# Fitting a minibinder to ribosomal protein bL25

This site on the large ribosomal subunit protein bL25 from Acetoanaerobium poses a mixed chemical problem. Its strands and loops place nonpolar side chains beside acidic and basic ones, so a binder must cover greasy surface without burying charges that lack partners.

Target sequence: MKLMKRDEKAGALRKQDMIPGVVYGHGIDAISVKVPRKEFVKSYEKFRQTKTFNCEIDQSPHQVYIKDVQRDVLNPEKITHFDLLKVSASDKIHTRLPIVLLGRENIERQGLIVQQSLNDIDVKYQVGKGLESIEVDIADFKDGDTLKVSDVKVPDYVDVLEDMDMLVASIAHPRVEAEPVEGEAAEVPLVE

Starting sequence of the 64-residue minibinder: GEYLTEDQRKKFNELFSLLFDKELDYDLIQELMKFYREYEFDGKGDEKEFNKLYEELKKKIENQ

Modelled complex:
Amino acid sequence: MKLMKRDEKAGALRKQDMIPGVVYGHGIDAISVKVPRKEFVKSYEKFRQTKTFNCEIDQSPHQVYIKDVQRDVLNPEKITHFDLLKVSASDKIHTRLPIVLLGRENIERQGLIVQQSLNDIDVKYQVGKGLESIEVDIADFKDGDTLKVSDVKVPDYVDVLEDMDMLVASIAHPRVEAEPVEGEAAEVPLVE
Amino acid sequence: GEYLTEDQRKKFNELFSLLFDKELDYDLIQELMKFYREYEFDGKGDEKEFNKLYEELKKKIENQ
């Protein structure tokens, strides 16, 4: 990703299909940058917030990762600005990895509900390693079973920063109400 | 204030330098970037509160 230093106000760039950003980290002042939206989106899809990559500012290379993105309130698919954190090979990436529950359909086929309370896990791992997600197989879970952070298996190089007792997911029985008579959706829910 | 003044930019660069000269504190990085975005990107930073917020955050970083 080739970054351009910017002197323009961030608001002026949004109409030009450029995304404003900032690069910061050890040994540098914060650098105001801009990049074409299409180029940023391509890098975001490839690296997300979980992998480092090289960027160039005035022909000077920097190893970075996307620390955060901000999104438009009315159109959340549109990234409005970004942060790049400069790192070195001795640093660690600090990010959140998605928790993907495998076998959800098997549970739902039995008429049960998978309630996922924690969608991402806060982690730290060495630059040069990369994960896109943490996958947990729940196909054999039963009504009332719970999954806690302590139950999530991660690679040995990943440091988990979440509370080990935090609930990730639970399997619940749907609430049964007195059934609505046909024709009216008076009581889908429950009531509780 | 939608954008950083020259004085605000110098003060933010001081905060970045102080923060990254110490053992990294990711909560303080997050706090600094929330403060920075309000002035640099969002234009919602209260100019009357800037120096107060700057001194508060500087003190937290120095006491780390």

All structures and binding effects described here are computed predictions, not measurements. Substitutions are always in the binder, and each mutant is compared with the parent sequence, the best design so far.

## The binder's opening loop and first helix

Does the Glu2→Tyr/Tyr3→Phe/Phe20→Glu mutant hold the target more tightly? Seemingly not; its predicted grip loosens greatly, and no reliable complex emerges. In the parent sequence, Phe20 rests against target Tyr24, Gly25, His26 and Leu85. A carboxylate there is plausibly costly to bury, although the two loop substitutions may share the blame.

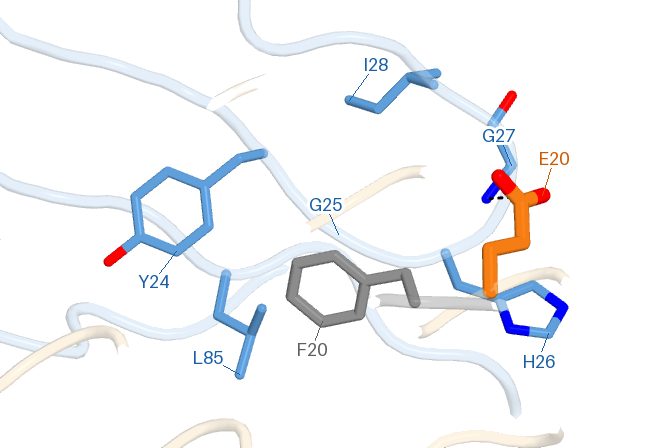
Phe20→Glu is shown by target Tyr24, His26 and Leu85, with the old side chain gray, the new one orange and target residues blue. These views use one predicted model apiece and draw its polar contacts as dashes; the discussion ignores those that don't recur across predictions.

Would you estimate that Glu2→Val/Tyr3→Phe/Phe16→Met improves, impairs or maintains binding? It is predicted to impair it severely. The binder shifts, and Phe3 lacks the tyrosine's hydrogen bond to the backbone of target Gly11. Met16 keeps the phenylalanine's contact with target Tyr24 but loses Ala30. New contacts elsewhere apparently cannot compensate.

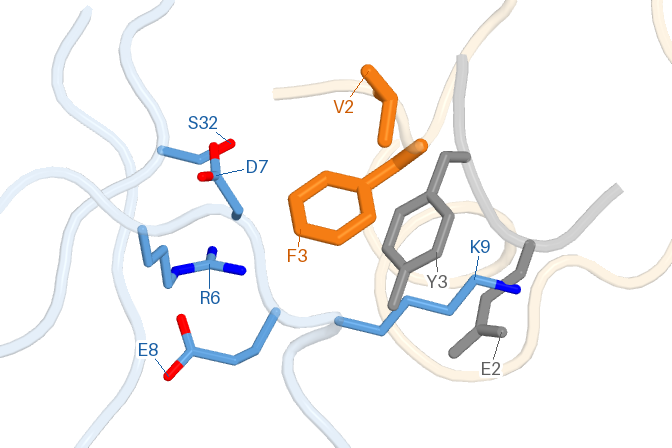
Tyr3→Phe and Glu2→Val appear near target Arg6, Glu8 and Lys9, with the old binder laid onto the new pose.

## Both helices against the target's strands and loops

Is Asn13→Glu/Tyr36→Lys/Arg37→Ala bad news for binding? Yes, predicted binding suffers heavily. Asn13's hydrogen bond to the backbone of target Ala30 disappears, as does Arg37's packing against target Gln70 and His81. The binder docks differently, with Lys36 taking over the arginine's salt bridges to target Asp68 and Asp83. Pairing those acids seems insufficient by itself.

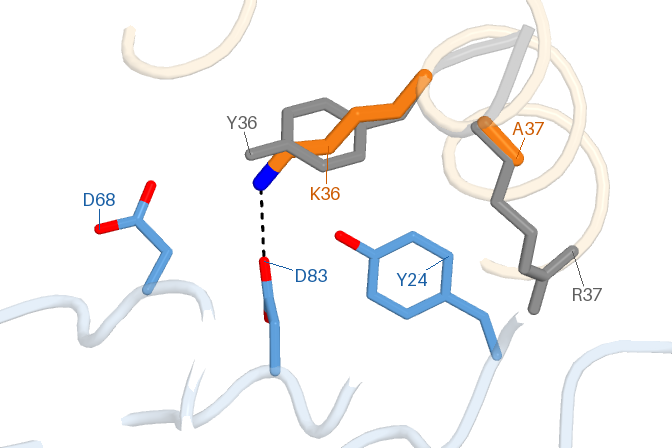
Arg37→Ala and Tyr36→Lys appear near target Tyr24, Asp68 and Asp83, with the old binder laid onto the new pose.

Does Asn13→Gln/Ile29→Tyr/Phe41→Ile tighten the hold? Seemingly not; the modelled hold is far weaker, with no dependable placement. Phe41 ordinarily nestles among target Ala10, Pro20, Gly21, Val22 and His81. Branched isoleucine may fill that space poorly, but its effect cannot be separated from the other two.

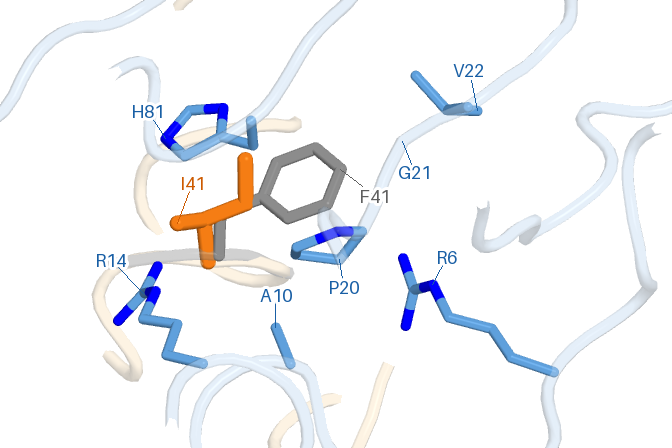
Phe41→Ile is overlaid on the earlier pose among target Ala10, Pro20, Val22 and His81.

Will Tyr3→Phe/Tyr36→Gln/Arg37→Glu improve, impair or maintain binding? A large loss is predicted, and the binder finds no convincing position. Glu37 would face target Asp68 and Asp83, probably turning attraction into repulsion, while Gln36 gives up the ring that covers target Val22.

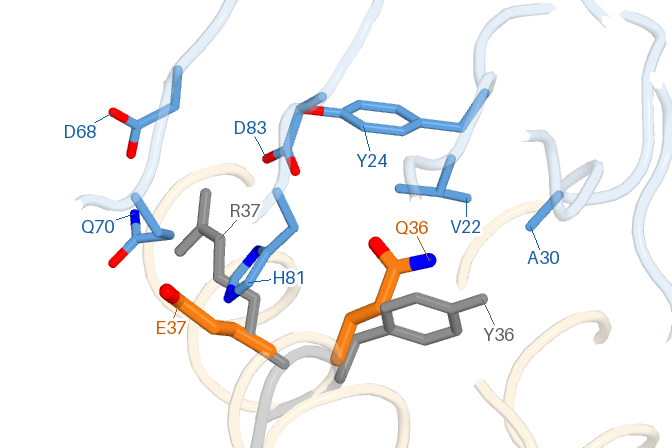
Arg37→Glu and Tyr36→Gln are overlaid on the earlier pose near target Val22, Asp68 and Asp83.

Does Asn13→Arg/Phe16→Leu/Ile29→Met spell trouble? Yes, computed binding falls sharply, leaving no trustworthy structure to inspect. In the parent sequence, Asn13 lies against target Asp29 and Ala30, and Phe16 against Tyr24 and Ala30. A long arginine may fail to reproduce asparagine's hydrogen bond to the target backbone, though no substitution is tested alone.

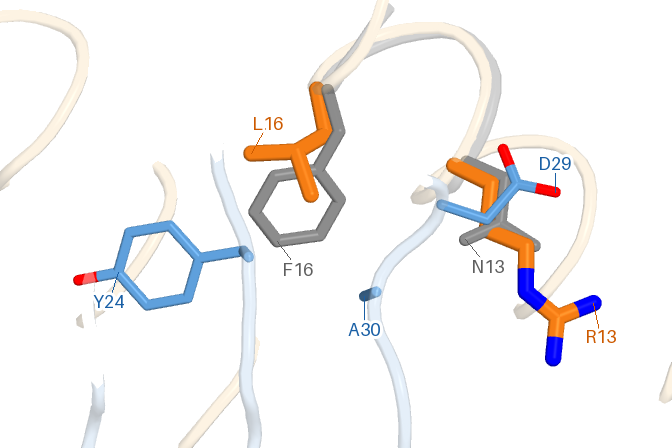
Asn13→Arg and Phe16→Leu are overlaid on the earlier pose beside target Tyr24, Asp29 and Ala30.

## Along the binder's second helix

Does the Tyr26→Glu/Arg37→Asn/Glu40→Thr mutant grip more firmly? Apparently not; it is predicted to bind far worse, with no settled arrangement. It removes Tyr26's ring from target Lys67 and His94, Arg37's charge from the target's two aspartates, and Glu40's charge from target Arg6. Support probably weakens all along the helix.

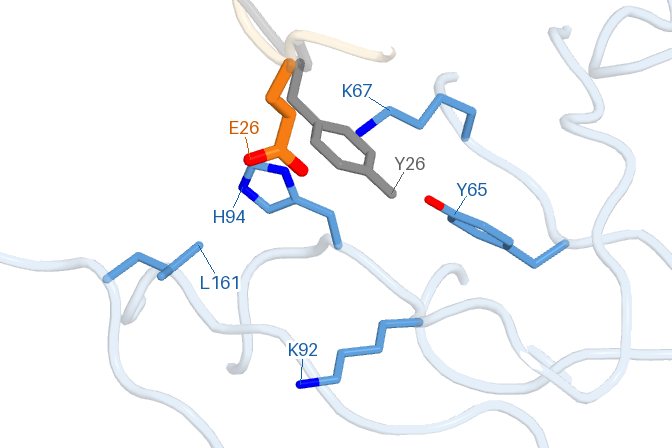
Tyr26→Glu is overlaid on the earlier pose near target Lys67, Lys92 and His94.

Would you expect Ile29→Leu/Tyr39→Phe/Glu40→Asp to improve, impair or maintain binding? It likely improves it, according to the prediction. Ile29 only grazes target Tyr24, whereas Leu29 settles against both Tyr24 and Lys67, perhaps because it branches farther from the backbone. Asp40 preserves the salt bridge to target Arg6 and the hydrogen bond to Ser32, while position 39 still has no lasting contact. Elsewhere, Met33 reaches target Asp83 and Tyr36 hydrogen-bonds to target Ser32. Credit belongs to the set, and all three substitutions enter the parent sequence.

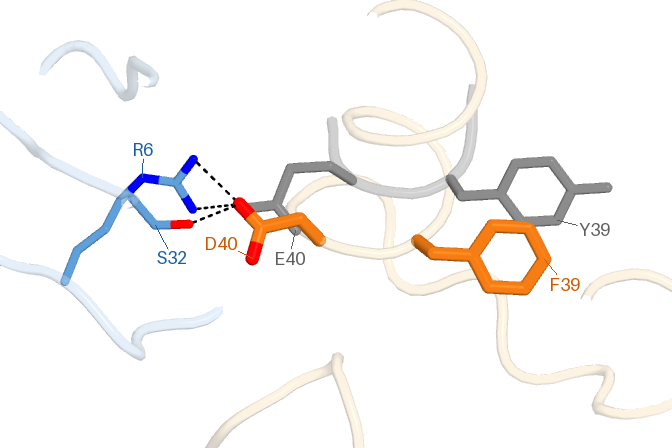
Glu40→Asp and Tyr39→Phe are shown with target Arg6 and Ser32.

Is Glu2→Gly/Phe41→Tyr/Glu47→Asp bad news? No, predicted binding stays about the same, and the parent sequence is kept. Tyr41 retains the ring's contacts with target Ala10, Leu13 and Pro20 and adds His81, suggesting that either aromatic fits. Gly2 forms a backbone hydrogen bond with target Arg6, and position 47, in the third helix, remains unengaged. The extra contacts bring no evident gain.

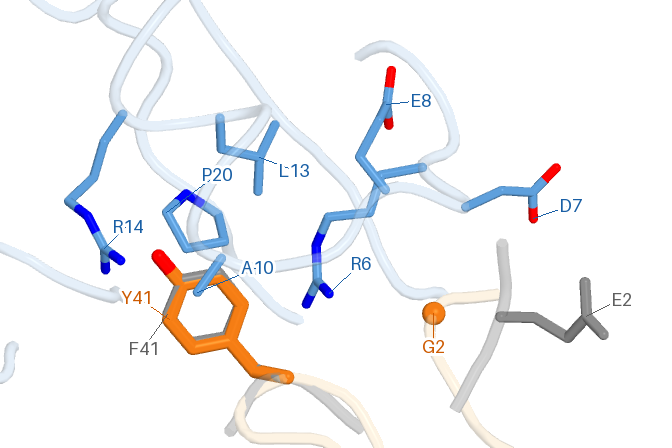
Phe41→Tyr and Glu2→Gly are shown with target Arg6, Ala10, Leu13 and Pro20.

Does Glu2→Phe/Leu19→Ile/Met33→Tyr give a tighter complex? Seemingly not; predicted binding drops steeply and the docking becomes uncertain. Glu2 and Leu19 contribute little contact, whereas Met33 fits against target Val22, Tyr24 and Asp83. A rigid ring may crowd a space that suits flexible methionine.

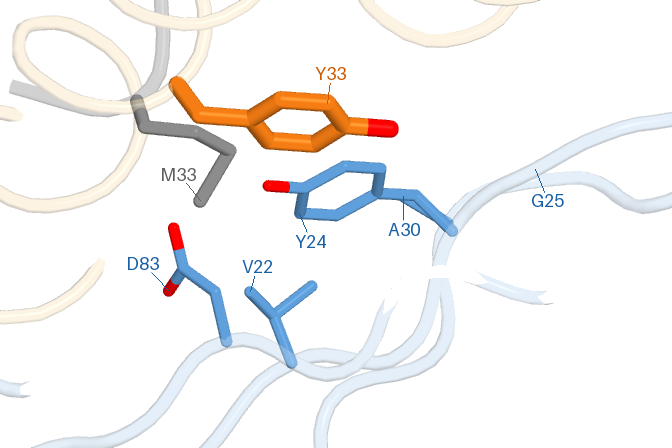
Met33→Tyr is shown with target Val22, Tyr24 and Asp83.

Should Glu2→Asp/Tyr26→Glu/Arg37→Ser strengthen, weaken or preserve binding? It is predicted to weaken it greatly. Glu26 gains a salt bridge to target Lys67 and a hydrogen bond to His94, and Asp2 stays peripheral. Ser37, however, loses the arginine's contacts with target Gln70, His81 and Asp83. The new polar bonds may not repay the loss of arginine's reach and tyrosine's ring.

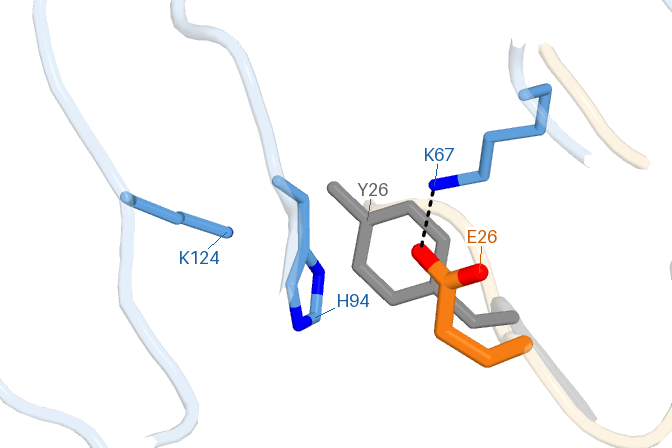
Tyr26→Glu is shown with target Lys67, His94 and Lys124.

Is Glu2→Gly/Phe16→Leu/Gln30→Lys bad news for binding? No, good news: predicted binding rises, and this mutant becomes the parent sequence. In the first helix, Leu16 keeps target Ala30 but releases Tyr24. Lys30, replacing an unengaged glutamine, brushes target Asp68. Gly1 gains a backbone hydrogen bond to target Arg6, perhaps helped by a more flexible Gly2, and Phe41 adds target Arg6 and Lys9. The gain comes despite some losses, including Arg37's salt bridge to target Asp83.

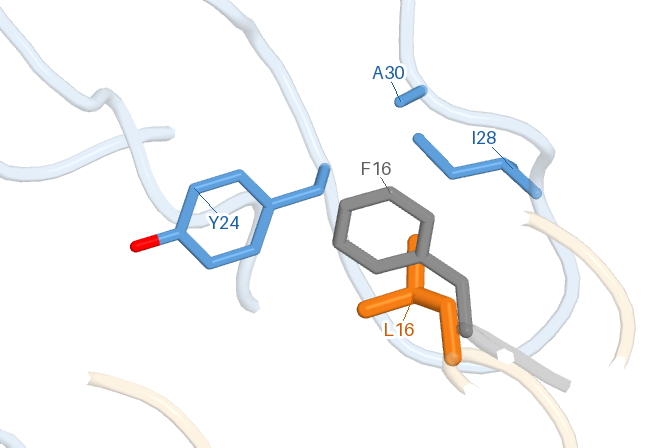
Phe16→Leu is shown with target Tyr24, Ile28 and Ala30.

## Around target Tyr24 and the neighbouring strands

Does the Leu16→Met/Arg37→Gln/Phe41→Met mutant hold on more tightly? Seemingly not; its computed grip is much looser. Met16 trades target Ala30 for Tyr24. Gln37 keeps the hydrogen bond to target Gln70 but loses the packing against Gln70 and His81. Met41 gains target His81 while losing Lys9 and Leu13. Any of these changes could contribute.

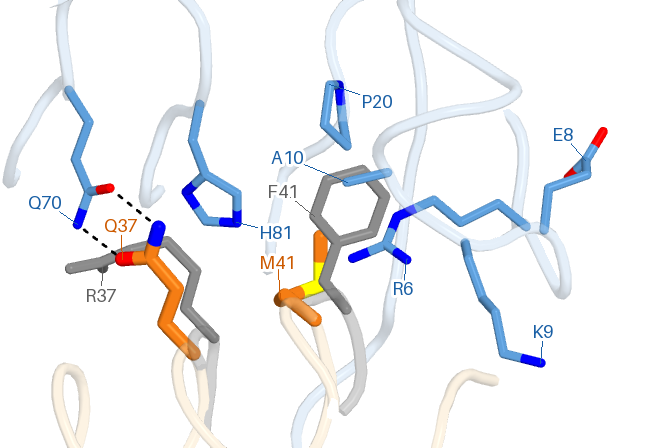
Phe41→Met and Arg37→Gln are shown with target Ala10, Pro20, Gln70 and His81.

Would you estimate that Tyr26→His/Leu29→Glu/Tyr36→Trp improves, impairs or maintains binding? It is predicted to impair it. His26 hydrogen-bonds to target Lys67 and His94 but loses Lys124, while Glu29 bonds to target Tyr24 and Lys67. Trp36 merely skims target Val22 and Ser32, and Leu16 slips from target Ala30 to Tyr24. Poorer packing and the cost of stripping water from glutamate may outweigh the added bonds.

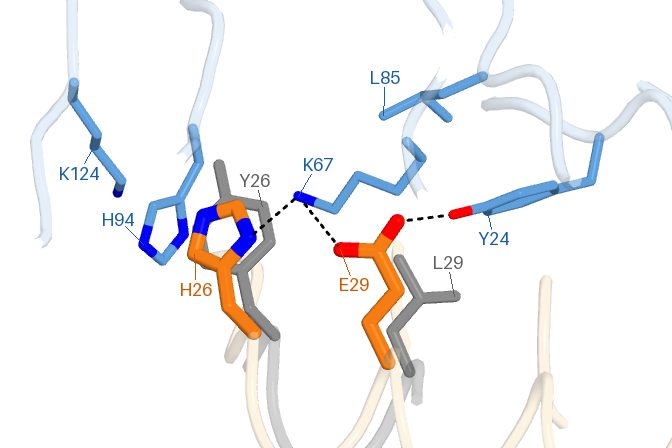
Tyr26→His and Leu29→Glu are shown with target Tyr24, Lys67, His94 and Lys124.

Does Gly1→Glu/Leu29→Trp/Lys30→Arg spell trouble? Yes, predicted binding suffers badly. Trp29 spreads across target Tyr24, Lys67 and Leu85, and Arg30 pairs with target Asp68. Yet Glu1 loses the backbone bond to target Arg6, Leu16 leaves target Ala30, Tyr26 leaves target Lys124, and Arg37 loses its hydrogen bond to target Gln70. The bulkier side chains may be nudging their neighbours out of place.

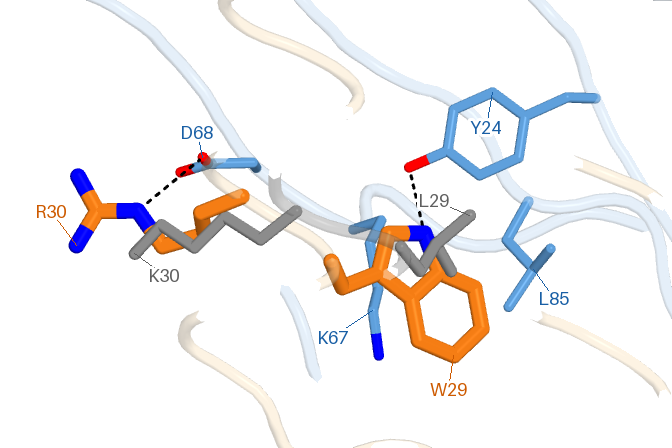
Leu29→Trp and Lys30→Arg are shown with target Tyr24, Lys67, Asp68 and Leu85.

## The whole interface

The best design carries Glu2→Gly/Phe16→Leu/Ile29→Leu/Gln30→Lys/Tyr39→Phe/Glu40→Asp. Its interface is confidently modelled, and it is predicted to bind far better than the starting design.

Final sequence: GGYLTEDQRKKFNELLSLLFDKELDYDLLKELMKFYREFDFDGKGDEKEFNKLYEELKKKIENQ

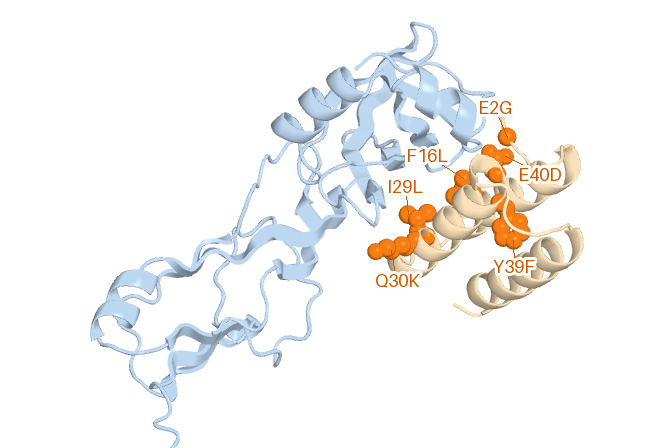
The final complex shows the target in pale blue and the binder in pale orange, with side chains that differ from the start as orange spheres.

The predictions favor a nonpolar core of moderately sized side chains: Leu16 on target Ala30, Leu29 on target Tyr24, and Met33 on target Val22 and Tyr24. Aromatic rings surround it, with Phe20 by target His26 and Leu85, Tyr26 by target Lys67 and His94, Tyr36 on target Val22, and phenylalanine or tyrosine at position 41 against target Ala10 and Pro20.

They also favor a flexible, glycine-rich start near target Arg6, Asn13 bonded to the target backbone, and Arg37 lying along target Gln70 and His81. Every mutant that replaces this arginine fares far worse, although its salt bridges appear dispensable.

The predictions discourage acids at binder positions 20, 26, 29 and 37, large rings at 29 and 33, and changes that draw position 16 away from target Ala30. Because substitutions always come in groups, these preferences are inferences, but they suggest that a new salt bridge seldom makes up for disturbed packing here.